The target is the NTP pyrophosphatase from Xanthomonadaceae, an enzyme for house-cleaning of non-canonical NTPs.

Target sequence: MINSRSSINELQEYVAATEKERNFADQSAIEKCLLLGEEVGELFKAVRRTSGLAVDPNSKATEVGSELADVLNYILAIANRYQIDLCAEFVAKERINSGRNWISNAAQ
Starting binder, a nanobody: QVQLVESGGGLVQAGGSLRLSCAASGSIDNFLLLGWYRQAPGKQRELVAAIGMFGTIIYADSVKGRFTLSRDNAKNTVYLQMNSLKPEDTAVYYCNVLRLRDYWGQGTQVTVSS

This is the structural model for those sequences.
Amino acid sequence: MINSRSSINELQEYVAATEKERNFADQSAIEKCLLLGEEVGELFKAVRRTSGLAVDPNSKATEVGSELADVLNYILAIANRYQIDLCAEFVAKERINSGRNWISNAAQ
Amino acid sequence: QVQLVESGGGLVQAGGSLRLSCAASGSIDNFLLLGWYRQAPGKQRELVAAIGMFGTIIYADSVKGRFTLSRDNAKNTVYLQMNSLKPEDTAVYYCNVLRLRDYWGQGTQVTVSS
């Protein structure tokens, strides 16, 4: 069971279970990468449409949010295929980034 | 290549208890899902209980509060403790490990008499 307070780890477990129920567990990481690429294209299209056709900002935010959720689903599915703890990887990477001296910040 | 061997099934009176065991031929520390499914005659195989790779345990609504999933890392064994058994729990119970592919045991019959 997931809800709006679910952790990234819980979402990874949920995606593994739902892919098994839907018979997608056999799709390779390469196939998921292709599908992720297609979904990122859909996200870019949603963002561009809000820039060019915006009449109702609430409708546009929901649409972008839906595409973001789909992108996240594919990222979680890829992480599962390598049995990567995505949250731990994010934390480890941000610790490295925090130690860097960013040139643009130093110039200001 | 993991072999799964179930044991502990049998005939039991309604209200009784059984403990199912699933011994794996290799380590079961590395999985996406690990647990139990069941199939009654004429029905589809359904999830009973599973543990995810980070330790979250999922139970079917029909068994929540009565069944407990556990494991023994030293013995590469997963258990299903079934309490307060009902006739509708009658089914073949299957051990399952999901990694890059599914591995299934051959199943063990559980029959609950009224």
């Amino acid at each position: 069971m997931i809800n709006s307070r679910s952790s990234i780890n819980e979402l990874q477990e949920y995606v593994a279970a739902t892919e098994k129920e839907r018979n997608f567990a056999d799709q390779s990481a390469i196939e998921k990468c292709l599908l992720l690429g297609e979904e990122v294209g859909e996200l870019f299209k949603a963002v561009r449409r809000t820039s060019g056709l915006a009449v109702d900002p609430n409708s546009k935010a929901t649409e972008v949010g839906s595409e973001l959720a789909d992108v996240l689903n594919y990222i979680l599915a890829i992480a599962n295929r390598y049995q990567i703890d995505l949250c731990a990887e994010f934390v480890a990477k941000e610790r490295i980034n925090s130690g860097r001296n960013w040139i643009s910040n130093a110039a200001q | 290549q993991v072999q799964l061997v179930e044991s502990g099934g049998g005939l039991v009176q309604a209200g009784g208890s059984l403990r199912l065991s699933c011994a794996a031929s290799g380590s079961i520390d590395n999985f996406l899902l690990l647990g139990w499914y069941r199939q009654a005659p004429g029905k589809q195989r359904e999830l009973v209980a599973a543990i995810g790779m980070f330790g979250t345990i999922i139970y079917a609504d029909s068994v929540k509060g009565r069944f407990t999933l556990s494991r023994d890392n030293a013995k590469n064994t997963v258990y299903l403790q079934m309490n307060s058994l009902k006739p509708e729990d009658t089914a073949v119970y299957y051990c399952n490990v999901l990694r890059l592919r599914d591995y299934w045991g051959q199943g063990t019959q559980v029959t609950v008499s009224s």

Every structure and every binding effect discussed here is a computer prediction; none has been measured in a laboratory.

Student: Counting residues one by one along each chain, the binder's Leu98 sits in CDR3. What does it touch in the starting design, and what's the predicted binding outcome of Leu98Ile?

Tutor: The model gives no trustworthy placement of the starting design on the target, so Leu98 has no contacts we can rely on. The predicted outcome is a reduction. The variant has no reliable placement either. Leucine and isoleucine are both greasy and similar in size, so the contacts leave this result unexplained. The template stays as it is.

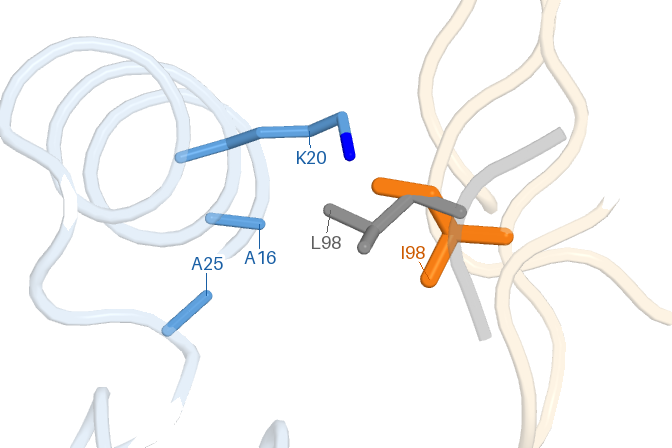
Close-up of Leu98Ile, with the old side chain in gray, the new one in orange, and target residues Ala16, Lys20 and Ala25 in blue. In every panel, a dashed line is a polar contact in that particular model; the discussion ignores those that don't recur across predictions.

Student: Next is Leu33 in CDR1, again with no dependable contacts. Is the predicted effect of Leu33Asn on affinity positive, negative, or null?

Tutor: Negative. No reliable placement emerges for the variant. The change swaps a greasy side chain for a polar one, so perhaps this position prefers to stay nonpolar, but that is only an inference. Leu33 remains.

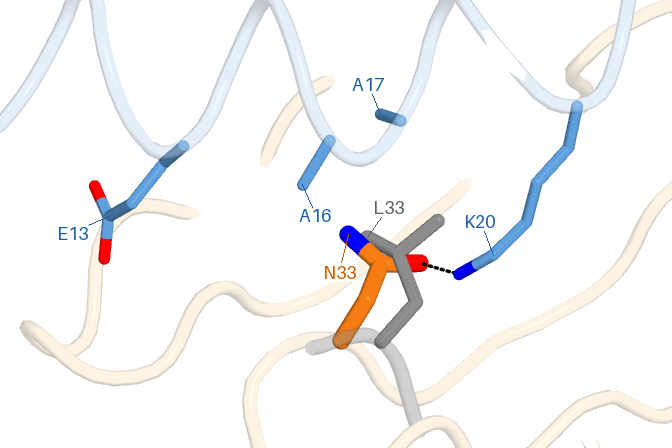
Close-up of Leu33Asn, with target residues Glu13, Ala16, Ala17 and Lys20.

Student: Gly55 is in CDR2, and its surroundings are equally uncertain. Is the target expected to be bound less tightly after Gly55Ile?

Tutor: Yes, less tightly by the prediction. The pose is still unreliable, so no contact explains it. A bulky, branched, greasy side chain may simply suit this spot poorly. The template keeps Gly55.

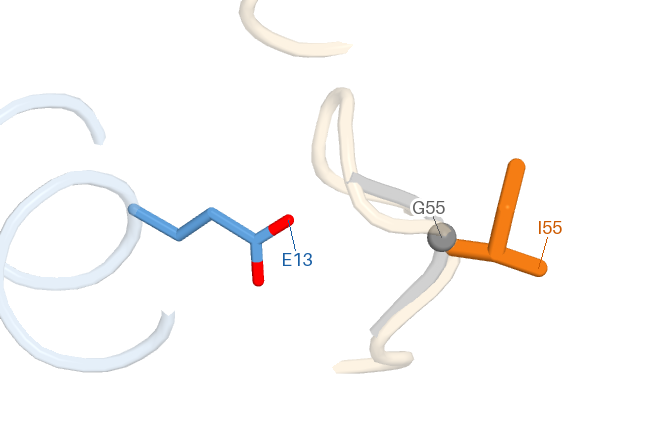
Close-up of Gly55Ile, with target residue Glu13.

Student: Back to CDR3, where Asp102 carries a negative charge but has no contact we can trust yet. How do you rate Asp102Ala as a modification to the binder's binding?

Tutor: Harmful, most likely, according to the prediction. Alanine removes the charge and most of the side chain, so a lost charge interaction is a reasonable suspicion. Without a reliable pose, it stays a suspicion. Asp102 is retained.

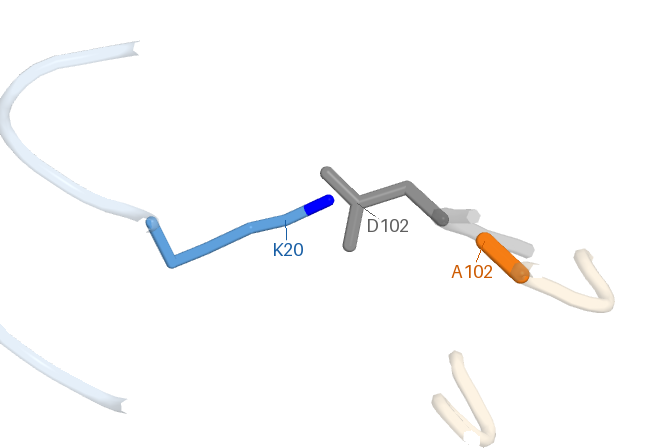
Close-up of Asp102Ala, with target residue Lys20.

Student: Gly52, in CDR2, has no side chain and no established contacts. Does Gly52Asp reduce the binder's predicted affinity for the target?

Tutor: Yes, it reduces it. The variant gains no dependable contact to make up for the change. Adding both bulk and charge where there was only glycine may be the problem, though the model can't show how. Gly52 stays in the template.

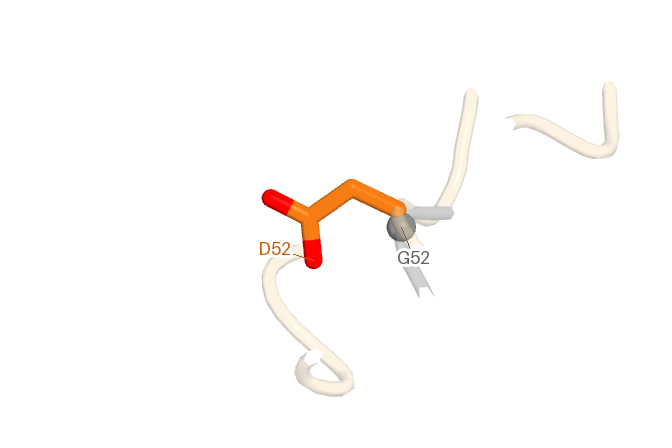
Close-up of Gly52Asp, the old binder laid onto the new pose; no target residue is close enough to be drawn.

Student: Now Gly55 again, this time with a side chain smaller than isoleucine. What's the predicted binding outcome of Gly55Val?

Tutor: A reduction. Valine is smaller but still branched and greasy, so trimming the bulk a little doesn't rescue the position. Again there is no reliable pose to supply a contact-level reason. The template is unchanged.

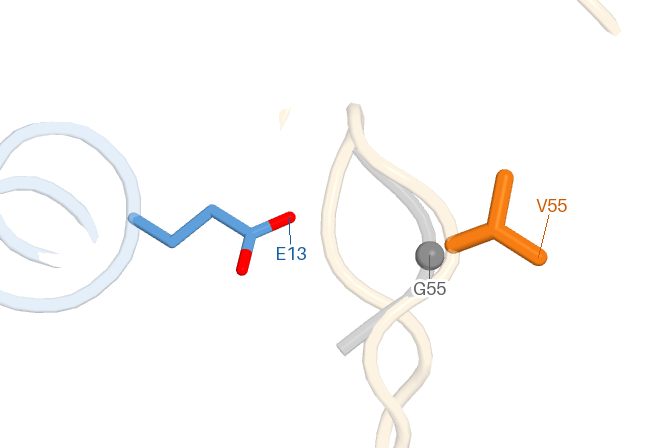
Close-up of Gly55Val, with target residue Glu13.

Student: Ile58 lies towards the end of CDR2, with its contacts still unknown. Is the predicted effect of Ile58Met on affinity positive, negative, or null?

Tutor: Positive, and Met58 joins the template. The model now offers a usable pose, in which Met58 lightly contacts the target's Glu13 and Ala17, both helical residues. Methionine is greasy like isoleucine but longer and unbranched, which may help it reach them.

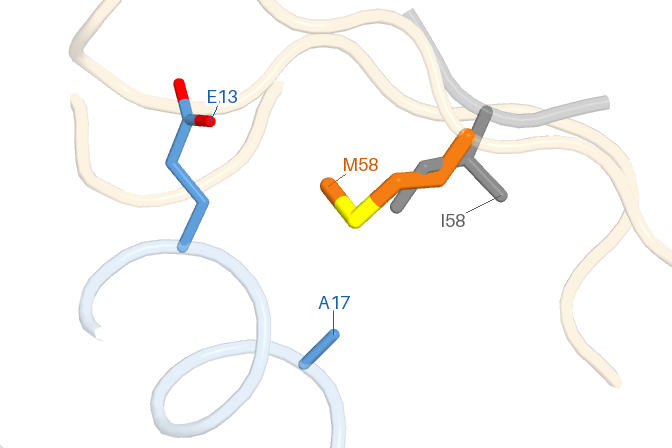
Close-up of Ile58Met, with target residues Glu13 and Ala17.

Student: With that pose, Leu98 can be seen resting against the target's Lys20. Is the target expected to be bound less tightly after Leu98Asp?

Tutor: No, much more tightly by the prediction, so Asp98 is carried forward. It still lies against Lys20 and now forms a salt bridge with it. Opposite charges are the likely reason. Elsewhere, Leu32 gains contact with Ala16, and Tyr37's side chain gains a hydrogen bond to the backbone of Ala17. Asn30 still hydrogen-bonds to Gln83, but now through its own backbone.

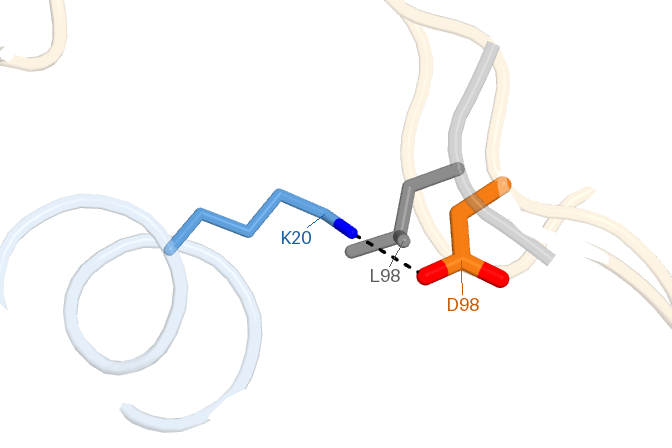
Close-up of Leu98Asp, with target residue Lys20.

Student: Tyr59, just after Met58, only grazes the target's Met1. How do you rate Tyr59Glu as a modification to the binder's binding?

Tutor: Neutral, most likely, by the prediction. Glu59 makes the same faint contact with Met1. A side chain at the margin of the interface probably has little influence, even when its character changes this much. The template keeps Tyr59.

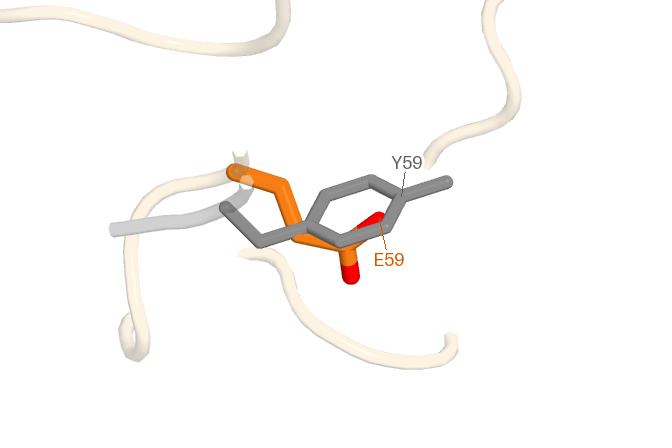
Close-up of Tyr59Glu; no target residue is close enough to be drawn.

Student: Leu33 now has visible contacts: it nestles against the target's Ala17 and Lys20. Does Leu33Trp reduce the binder's predicted affinity?

Tutor: Yes, it reduces it by a large margin. Trp33 makes plenty of contact, lying against Glu13, Ala16 and Ala17 and hydrogen-bonding to the backbone of Glu13. But Asn30 and Leu32 lose contacts with Gln83, and Tyr37 gives up its bond to Ala17's backbone for one to Lys20. The likely reason is size: tryptophan seems too big to fit without disturbing its neighbors. Leu33 stays.

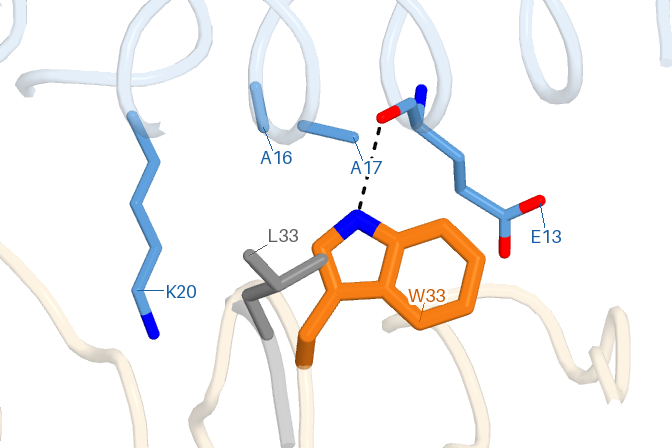
Close-up of Leu33Trp, with target residues Glu13, Ala16, Ala17 and Lys20.

Student: In CDR2, Thr56 hydrogen-bonds to the target's Glu13 through both its backbone and its side chain. What's the predicted binding outcome of Thr56Val?

Tutor: A reduction. Val56 still touches Glu13, but both kinds of hydrogen bond are gone. Valine is close to threonine in shape but lacks the hydroxyl, so the loss of polar bonding to a charged residue is the probable cause. Thr56 remains.

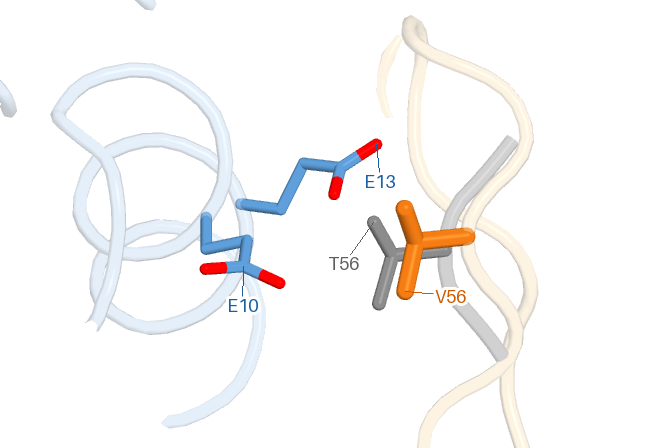
Close-up of Thr56Val, with target residues Glu10 and Glu13.

Student: Phe54, also in CDR2, lies against the target's Asn9, Gln12, Glu13 and Asp85, and its backbone hydrogen-bonds to Glu13. Is the predicted effect of Phe54Leu on affinity positive, negative, or null?

Tutor: Negative, and strongly so. Leu54 keeps the backbone bond and the contacts with Asn9, Glu13 and Asp85, but no longer reaches Gln12. The binder's Leu47 also loses its contact with Glu21. Leucine is smaller and not aromatic, so it probably covers this patch less well. The template keeps Phe54.

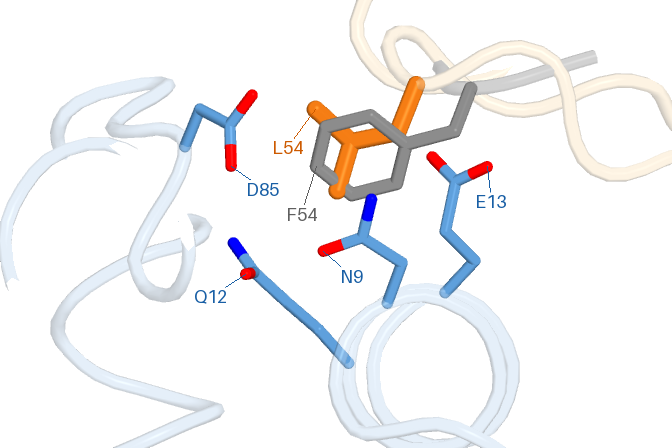
Close-up of Phe54Leu, with target residues Asn9, Gln12, Glu13 and Asp85.

Student: Phe31, in CDR1, is aromatic too, but it makes only slight contact with the target's Gln83. Is the target expected to be bound less tightly after Phe31Ala?

Tutor: No, more tightly by the prediction, and Ala31 enters the template. The contacts don't explain why. Ala31 makes the same slight contact with Gln83, and a backbone hydrogen bond from Leu100 to Gln83 even disappears. What we can say is that the large ring wasn't contributing much visible contact.

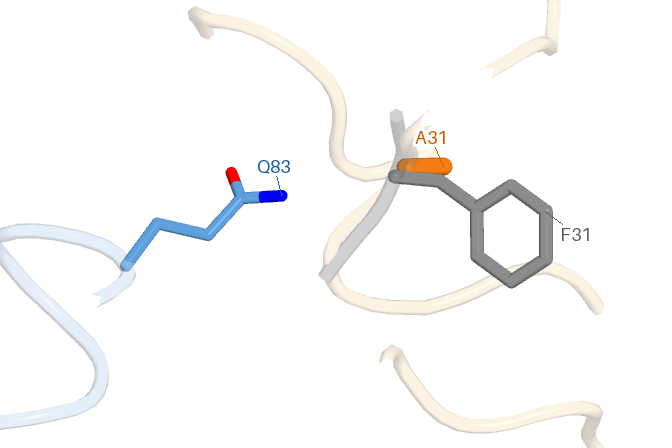
Close-up of Phe31Ala, with target residue Gln83.

Student: Gly52 comes up again, now seen just brushing the target's Glu13. How do you rate Gly52Met as a modification to the binder's binding?

Tutor: Harmful, most likely, and the predicted loss is large. Met52 itself gains contact with Glu13 and Ala17. Meanwhile Leu32 loses Gln83, Leu33 loses Ala17, and Tyr37 loses its bond to Ala17's backbone. The added bulk probably pushes better contacts aside. Gly52 stays.

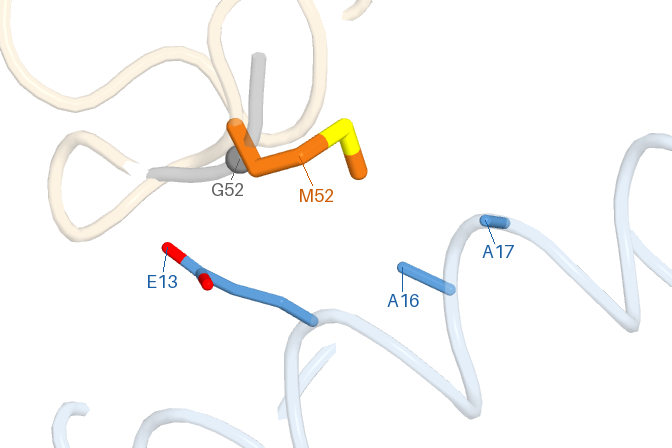
Close-up of Gly52Met, with target residues Glu13, Ala16 and Ala17.

Student: Met58 now lies snugly against the target's Met1, Glu13 and Ala17. Glu21 is nearby, so a positive charge might find a partner. Does Met58Lys reduce the binder's predicted affinity?

Tutor: Yes, it reduces it greatly. Lys58 does form a salt bridge with Glu21, but the contacts with Met1, Glu13 and Ala17 vanish. Tyr37 and Arg45 also lose hydrogen bonds to the target's backbone. The new charge pair apparently doesn't repay the lost greasy contact. Met58 is kept.

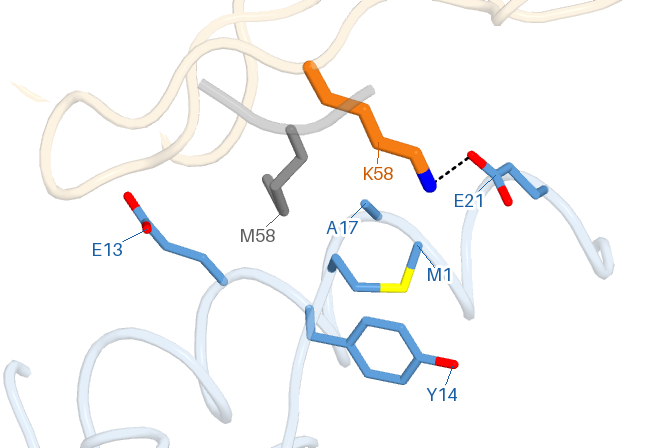
Close-up of Met58Lys, with target residues Met1, Glu13, Tyr14, Ala17 and Glu21.

Student: Asp98 pairs with the target's Lys20. What's the predicted binding outcome of reversing that charge with Asp98Lys?

Tutor: A reduction, and a large one. The model no longer finds a placement it can trust. Putting one lysine opposite another replaces attraction with repulsion, which is the likely reason. The template holds on to Asp98.

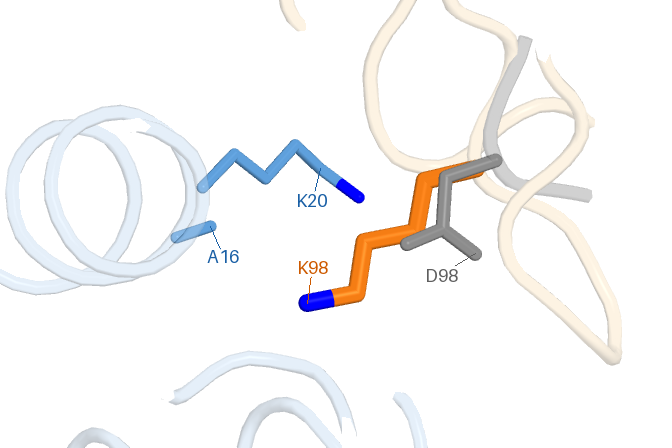
Close-up of Asp98Lys, the variant laid onto the earlier design's pose, with target residues Ala16 and Lys20.

Student: Asp102 can now be seen in a salt bridge with Lys20 too, though it also sits near the target's Asp26, which has the same charge. Is the predicted effect of Asp102Gly on affinity positive, negative, or null?

Tutor: Negative, by a wide margin. Gly102 has only a trace of contact with Lys20, and the salt bridge is gone. Arg45, Leu47 and Met53 lose contacts elsewhere. Losing the attraction to Lys20 probably costs more than is gained by easing the repulsion from Asp26. Asp102 stays.

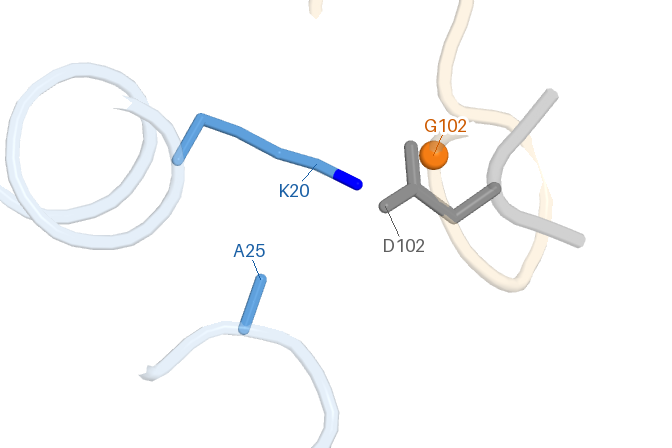
Close-up of Asp102Gly, with target residues Lys20 and Ala25.

Student: Thr56 still hydrogen-bonds to Glu13 through backbone and side chain. Is the target expected to be bound less tightly after Thr56Ile?

Tutor: Yes, less tightly by the prediction. Ile56 keeps the backbone bond and touches Asn9, Glu10 and Glu13, but it can't replace the side chain's hydrogen bond. As with valine, the missing hydroxyl is the likely reason, and extra greasy contact doesn't compensate. The template keeps Thr56.

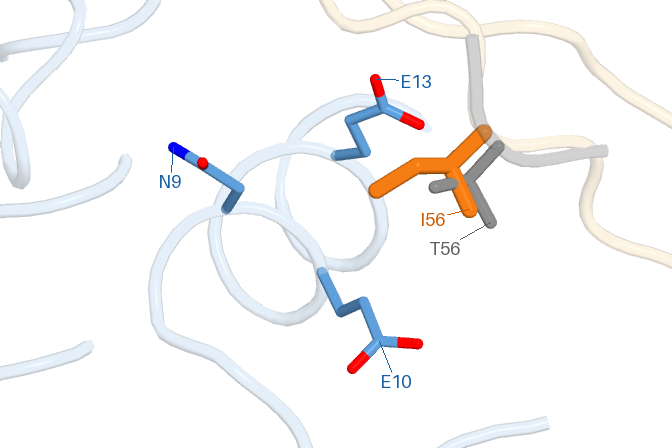
Close-up of Thr56Ile, with target residues Asn9, Glu10 and Glu13.

Student: Gly55 hydrogen-bonds to Glu13 through its backbone. How do you rate a polar replacement, Gly55Asn, as a modification to the binder's binding?

Tutor: Neutral, most likely, by the prediction. Asn55 keeps the same backbone bond, which probably explains why little changes. Unlike isoleucine and valine, asparagine is polar and unbranched at its first side-chain carbon. Gly55 stays in the template.

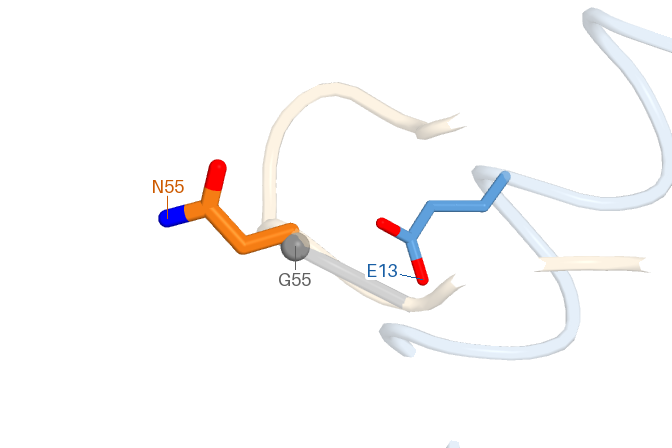
Close-up of Gly55Asn, with target residue Glu13.

Student: So which design is the overall best?

Tutor: The template as it now stands, which differs from the start by Ile58Met, Leu98Asp and Phe31Ala. It is predicted to bind far better than the starting design, and its modelled interface earns moderate confidence.

Best design: QVQLVESGGGLVQAGGSLRLSCAASGSIDNALLLGWYRQAPGKQRELVAAIGMFGTIMYADSVKGRFTLSRDNAKNTVYLQMNSLKPEDTAVYYCNVDRLRDYWGQGTQVTVSS

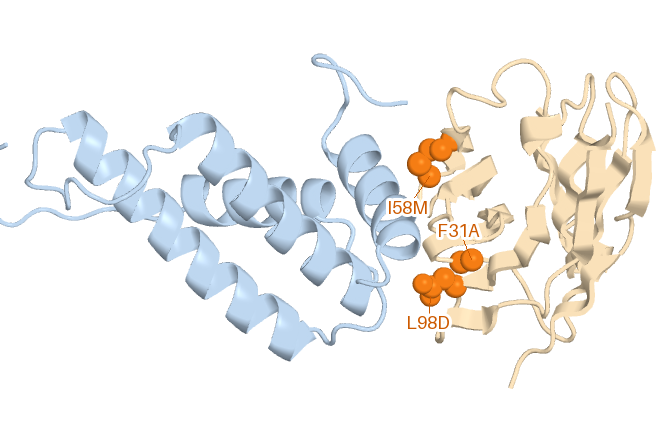
The whole final complex, with the target in pale blue, the binder in pale orange, and the side chains that differ from the start as orange spheres.

Student: What does this target want from a binder?

Tutor: The predictions favor negative charge in CDR3 facing the target's Lys20. Asp98 and Asp102 both pair with it, and every replacement tried for either aspartate is predicted to weaken binding.

In CDR2, they favor a broad aromatic at 54 and a long, greasy, flexible side chain at 58. Position 56 wants threonine, whose side chain can hydrogen-bond to Glu13. Position 55 accepts glycine or asparagine but not the branched, greasy residues tried, and 52 is best left as glycine.

In CDR1, leucine suits position 33, where both a polar and a much larger side chain do worse. Alanine is preferred over phenylalanine at 31, for reasons the contacts don't reveal. Position 59 seems tolerant.

Tyr37, Arg45, Leu47 and Met53 also contact the target in the model, but no round changes them, so their importance is untested even computationally.

The main thing to avoid is judging a change by its new contacts alone. Trp33, Met52 and Lys58 all gain some, yet each is predicted to bind far worse as other contacts are lost.